Designing a minibinder for an archaeal L7Ae-family protein

The target is a ribosomal L7Ae/L30e/S12e/Gadd45 family protein from a Candidatus Aenigmatarchaeota archaeon.

Target sequence: MDIIEKLPALNHTVGTNEVVKGIKAGRIDMVVFAKNCPEFLVKKIKETKSIEMYIFNGDQKNLGTRLGKPFPVALVGYENKGDHKSVIY

Starting design: SGEREALSKLLVPLFERAEDKVRRADAAVKARASWAAVKPLLDEMKKIIDRMVRLLKDEKDKKHIRELRDLTYSHFRRRVLAQQ

Predicted starting complex, target first:
Amino acid sequence: MDIIEKLPALNHTVGTNEVVKGIKAGRIDMVVFAKNCPEFLVKKIKETKSIEMYIFNGDQKNLGTRLGKPFPVALVGYENKGDHKSVIY
Amino acid sequence: SGEREALSKLLVPLFERAEDKVRRADAAVKARASWAAVKPLLDEMKKIIDRMVRLLKDEKDKKHIRELRDLTYSHFRRRVLAQQ
């Protein structure tokens, strides 16, 4: 998985259950993992559907801060196909 | 393997339950709840994480899930105390 420095300026979904549900519904088409995301969560997302997956260049604390959350975040899902590549490079 | 699939079936629901406790704690803090109201939610999150640590085999995963537990707890405690 490619490492990224910037997150998309798009609506995000936090919470493993909500991200998995969004993937299955076709609403979420990209997942970003913290650098230290536990492997069992990475495997859960991979088993759910073949979608774009990236590693944020920061740990769960850094990802949480970047998303404006007061707590660490292991993974985040994004909606809106087509635009997120232009905002993460 | 079937063992890794069986373990994932136990760990993922536990992690989702821990995430739910954190989401509820966040809502409570946003509603200006006291530490006495917030702490039980985080204590339940810690109990769930401790169970996951006992089930995990990968030492890196254990380390990272423990870090998530500890950082989450201290972040919320600091937020609530700063509101007083």
């Amino acid at each position: 998985m490619d490492i990224i420095e910037k997150l998309p300026a798009l609506n995000h979904t936090v919470g493993t259950n909500e991200v998995v549900k969004g993937i299955k519904a076709g609403r979420i088409d990209m997942v970003v993992f913290a650098k230290n995301c536990p492997e069992f969560l990475v495997k859960k997302i991979k088993e759910t559907k073949s979608i774009e997956m990236y590693i944020f260049n920061g740990d769960q604390k850094n990802l949480g801060t970047r998303l404006g959350k007061p707590f660490p975040v292991a993974l985040v899902g994004y909606e809106n196909k087509g635009d997120h590549k232009s905002v993460i490079y | 393997s079937g063992e890794r699939e069986a373990l994932s079936k136990l760990l993922v629901p536990l992690f989702e339950r821990a995430e739910d406790k954190v989401r509820r704690a966040d809502a409570a803090v946003k509603a200006r709840a006291s530490w006495a109201a917030v702490k039980p939610l985080l204590d339940e999150m810690k109990k769930i994480i401790d169970r996951m640590v006992r089930l995990l085999k990968d030492e890196k995963d254990k380390k990272h899930i423990r870090e998530l537990r500890d950082l989450t707890y201290s972040h919320f405690r600091r937020r609530v105390l700063a509101q007083q």

All structures and effects described here come from a prediction model rather than measurement, and real binding may differ.

Compared with the starting design, is binding preserved with F15Y, in the binder's first helix?

Result: Yes, predicted binding is essentially preserved. Either ring rests against the target's F40 and L41, so the added hydroxyl seems to offer little. The starting design remains the best design so far, the basis for each edit and comparison until it is displaced.

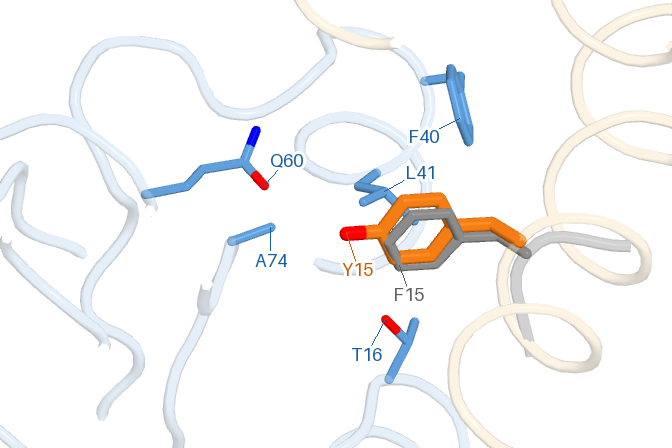
F15Y near target T16, F40, L41, Q60 and A74, with the old side chain gray, the new one orange and target residues blue. Each close-up shows one of several predicted models, with close polar atoms joined by dashes; the discussion ignores those that don't recur across predictions.

Briefly: E16L, in the first helix, and binding?

Result: The edit is predicted to impair it. The glutamate lies against the target's T16 and N17, while the leucine variant cannot be placed reliably. These polar neighbours may suit a polar side chain better. E16 stays.

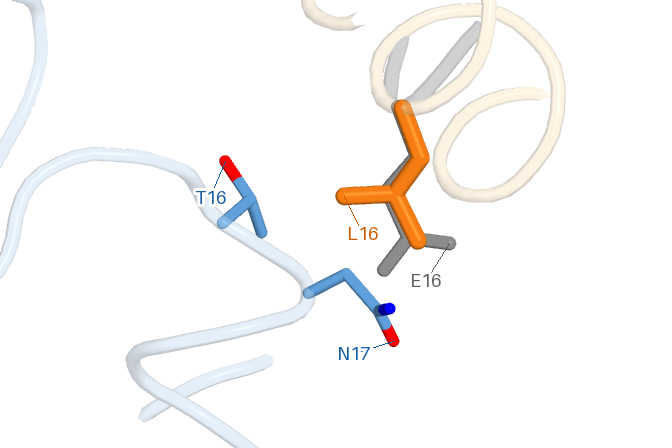
E16L overlaid on the earlier pose, with target T16 and N17.

Is complex formation favoured or disfavoured by D61I, in the third helix?

Result: Strongly disfavoured, according to the model. The aspartate touches the target's P38 and hydrogen-bonds to the backbone of E39. Isoleucine's side chain cannot make that bond, which may help explain why no dependable binding arrangement emerges. D61 stays.

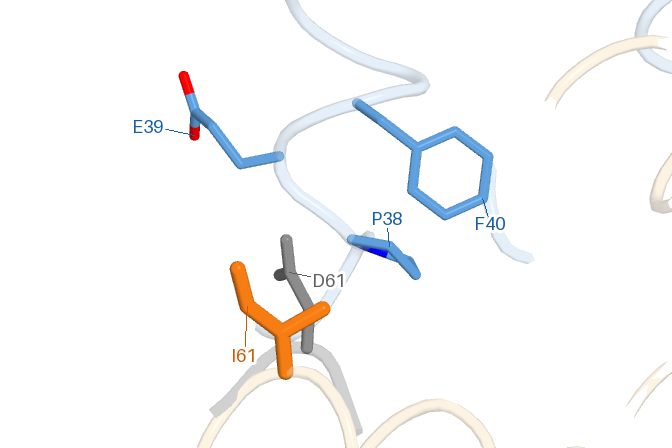
D61I overlaid on the earlier pose, with target P38, E39 and F40.

Is binding gained or reduced with H75S, in the third helix?

Result: Gained, in the prediction. Histidine leans against the target's P70, whereas serine hydrogen-bonds to its backbone. A small hydroxyl side chain seems a better match for this loop than a ring. H75S is carried forward in the new best design so far.

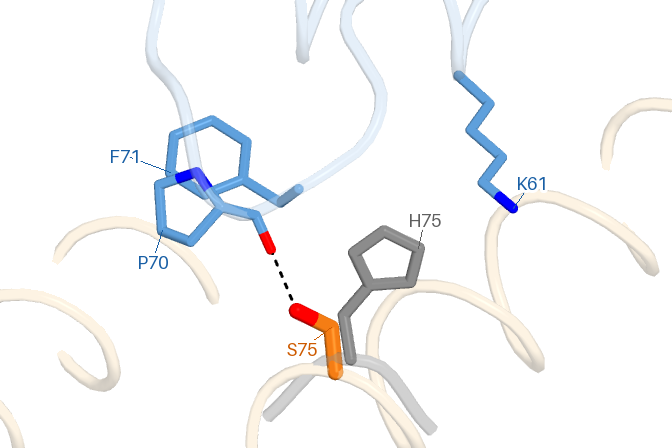
H75S with target K61, P70 and F71.

Is binding preserved in the L11W variant, edited in the first helix?

Result: No, expected binding falls sharply. Leucine sits against the target's F40, but with tryptophan the binder's placement becomes uncertain. The much larger side chain probably lacks room. The edit is dropped.

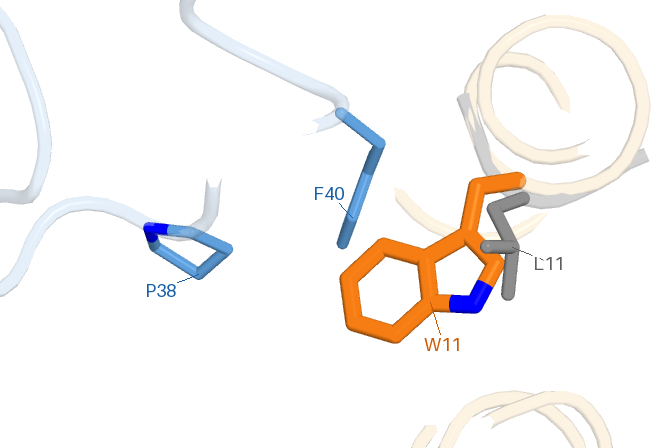
L11W overlaid on the earlier pose, with target P38 and F40.

Briefly: T72W, in the third helix, and binding?

Result: Modelled binding is impaired. Threonine only grazes the target's F71 and P72. Tryptophan instead meets target F40, with the binder docked differently, suggesting that the original arrangement cannot accommodate it. T72 stays.

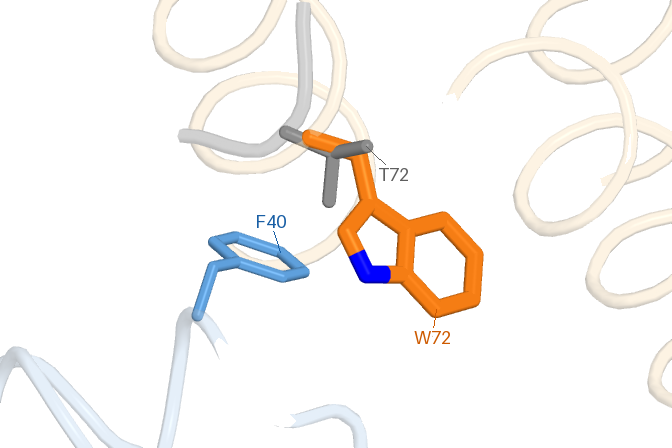
T72W with target F40, the old binder overlaid on the new pose.

Is complex formation favoured or disfavoured by L11Y?

Result: The prediction strongly disfavours it. Where leucine contacts the target's F40, tyrosine leaves the complex poorly defined, as tryptophan does. Both results suggest that this first-helix position is too tight for an aromatic ring. The edit is dropped.

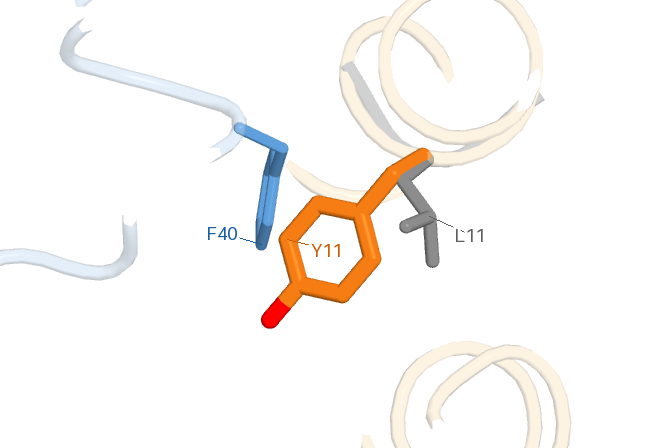
L11Y overlaid on the earlier pose, with target F40.

Is binding gained or reduced with V12Y, in the first helix?

Result: Predicted binding is greatly reduced. Valine fits against the target's F40 and K44, and the model finds no trustworthy placement with tyrosine. Crowding is again a plausible cause. V12 stays.

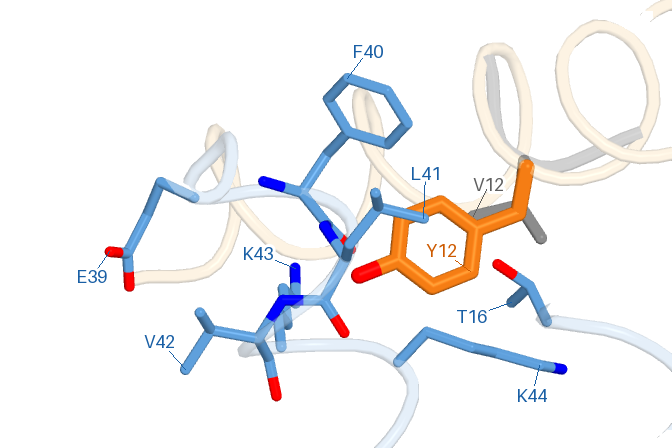
V12Y overlaid on the earlier pose, with target T16 and E39 through K44.

Is binding preserved in the T72L variant?

Result: No, computed binding drops steeply, and the docking becomes unreliable. Threonine's faint contact with the target's F71 and P72 does not explain so large an effect. Since tryptophan also fares poorly, this third-helix position may need a small or polar side chain. T72 stays.

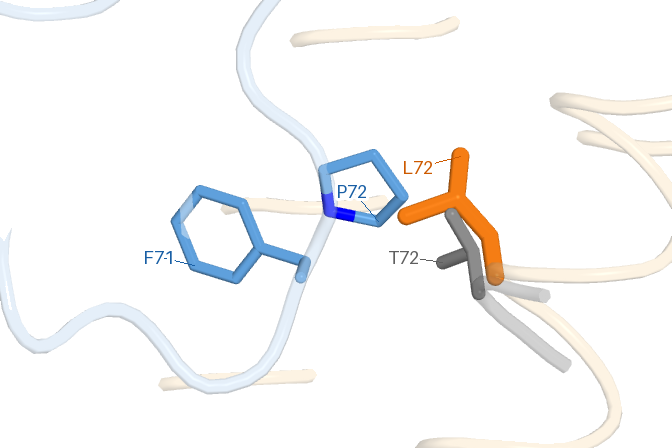
T72L with target F71 and P72.

Briefly: L11V and binding?

Result: The edit is predicted to improve it. Valine keeps leucine's contact with the target's F40. Together with the tryptophan and tyrosine results, this suggests that a compact hydrophobic side chain lets the first helix settle more comfortably. L11V joins H75S in the best design so far.

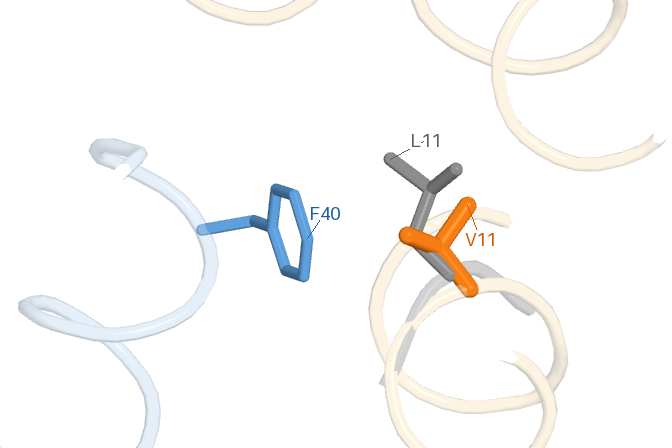
L11V with target F40.

Is complex formation favoured or disfavoured by H64F, in the third helix?

Result: Strongly favoured, according to the model. Histidine touches the target's N36 and hydrogen-bonds to its backbone. Phenylalanine gives up that bond but spreads across target N36, C37, P38, Q60 and A74, and its own backbone hydrogen-bonds to Q60.

Elsewhere, binder F15 reaches target A74 and binder E67 hydrogen-bonds to target Q60. Binder D61 gains target F40 while losing E39, so that backbone bond is evidently dispensable here. The hydrophobic ring seems to fill a hollow and seat the surrounding interface better. H64F is added to the best design so far.

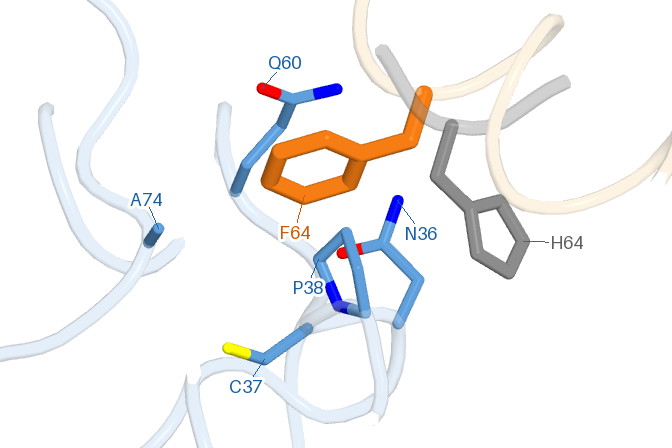
H64F with target N36, C37, P38, Q60 and A74.

Is binding gained or reduced with S8L, in the first helix?

Result: Neither; predicted binding is about the same. Serine just brushes the target's F40 and K43, and leucine just brushes F40. The position seems too peripheral for a larger hydrophobic group to help. S8 stays.

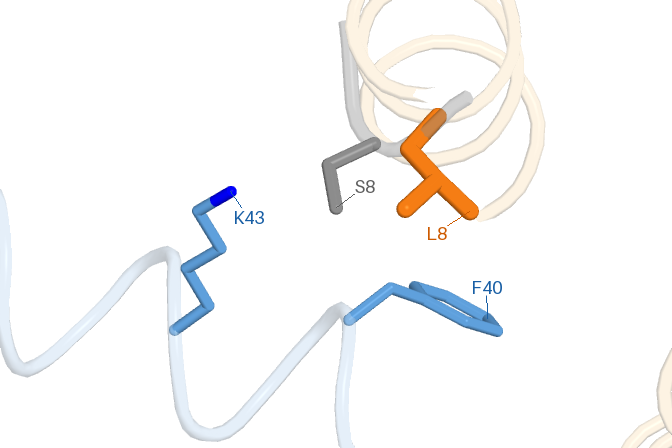
S8L with target F40 and K43.

Is binding preserved in the E19D variant, edited in the first helix?

Result: No, it is expected to weaken. Glutamate lies against the target's G15 and T16 and hydrogen-bonds to both the backbone and side chain of T16. Aspartate keeps those bonds and the G15 contact but fits less closely against T16.

Binder F15 gains target T16 and binder R23 comes to rest against target E18. However, binder F15, D61 and F76 lose target A74, F40 and P70, respectively. Making the same bonds with a shorter side chain may pull the binder out of position. E19 stays.

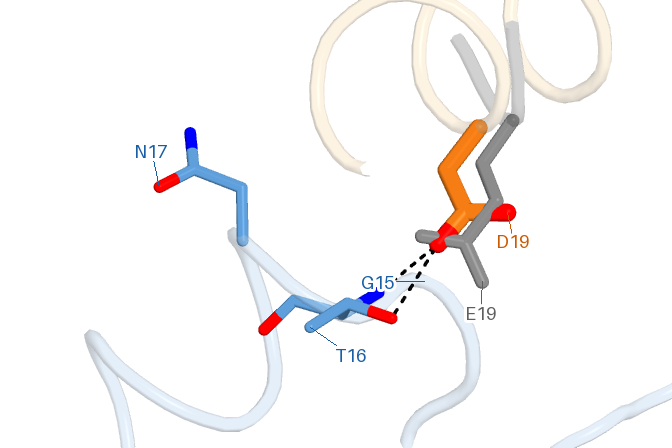
E19D with target G15, T16 and N17.

Briefly: R23M, in the first helix, and binding?

Result: Little effect is predicted. Arginine forms a salt bridge with the target's E18, whereas methionine lies against target V14 and G15. Binder D61 also loses contact with target F40. The new nonpolar contacts may roughly offset these losses. R23 stays.

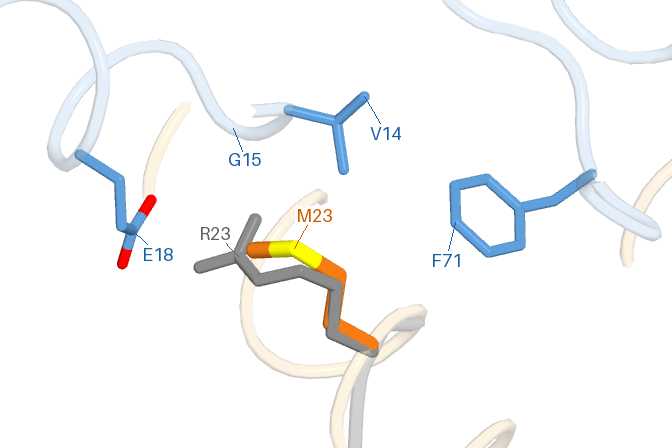
R23M with target V14, G15, E18 and F71.

Is complex formation favoured or disfavoured by L68V, in the third helix?

Result: Neither; modelled formation is largely unaffected. Leucine rests on the target's P72, while the shorter valine hardly reaches P72 or Q60. Binder F15 also loses target F40. The contacts do not explain why these losses cost so little. L68 stays.

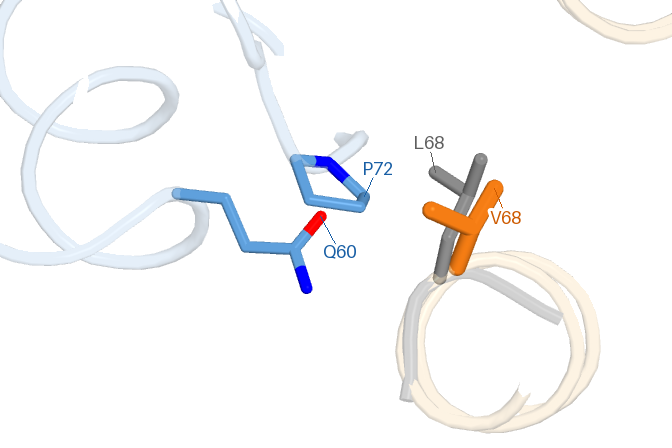
L68V with target Q60 and P72.

Is binding gained or reduced with V22I, in the first helix?

Result: Neither; computed binding hardly changes. Both branched hydrophobic side chains meet the target's F71, and isoleucine's extra carbon appears to add nothing useful. V22 stays.

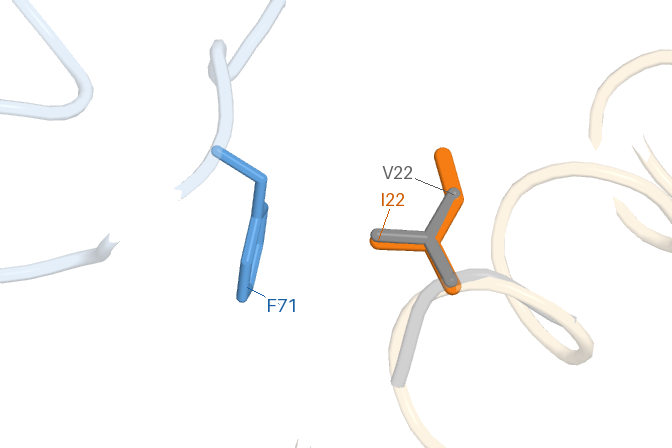
V22I with target F71.

Is binding preserved in the F64M variant, edited in the third helix?

Result: No, predicted binding is far weaker. Phenylalanine spans the target's N36, C37, P38, Q60 and A74, but methionine keeps only N36, and the backbone bond to Q60 disappears. Binder V12, F15 and E67 lose target F40, A74 and Q60, respectively.

Binder D61 regains its bond to the target's E39 backbone, and binder I65 meets target P38 and F40, but these gains apparently fall short. Since histidine also does much worse than phenylalanine, the site seems to need both a broad ring and hydrophobic character. F64 stays.

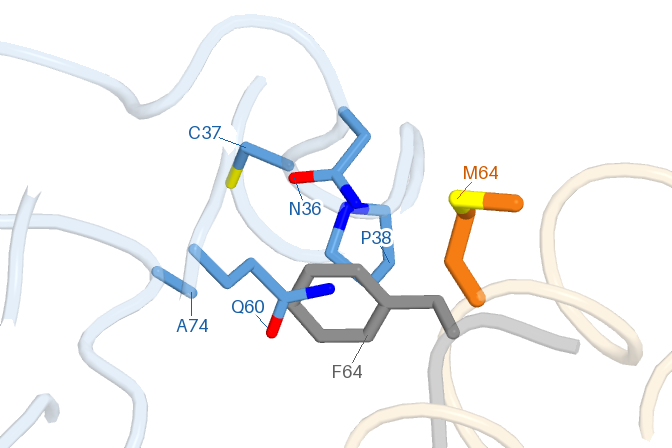
F64M with target N36, C37, P38, Q60 and A74.

The best design overall carries L11V, H64F and H75S. It is predicted to bind far better than the starting design, with a confidently modelled interface.

Final design: SGEREALSKLVVPLFERAEDKVRRADAAVKARASWAAVKPLLDEMKKIIDRMVRLLKDEKDKKFIRELRDLTYSSFRRRVLAQQ

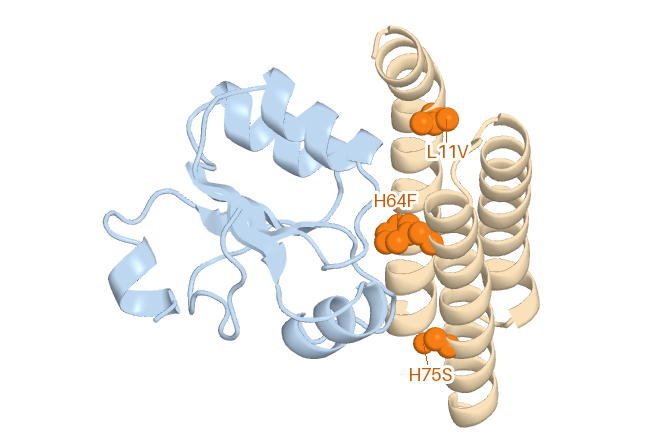
The whole final complex, with the target pale blue, the binder pale orange and side chains that differ from the start as orange spheres.

For this target, the predictions favour hydrophobic side chains of carefully matched size. Target F40 is surrounded by binder V11, V12, F15, M52, L56 and D61. Valine suits binder positions 11 and 12, while position 15 accepts phenylalanine or tyrosine. The largest gain comes from phenylalanine at binder position 64, against target N36, C37, P38, Q60 and A74.

Along the target's P70 to P72 loop, the predictions favour a small hydrogen-bonding serine at binder position 75 and threonine at 72. Nearby, binder position 22 accepts valine or isoleucine, and 68 accepts leucine or valine. The preferred polar residues also include binder E19, long enough to bond comfortably with target T16, along with binder E16 and D61. Binder positions 8 and 23 tolerate the changes tried.

The predictions argue against aromatic bulk at binder positions 11 and 12, larger hydrophobic residues at 72, leucine at 16, isoleucine at 61, shortening E19, and replacing the ring of F64 with a flexible chain.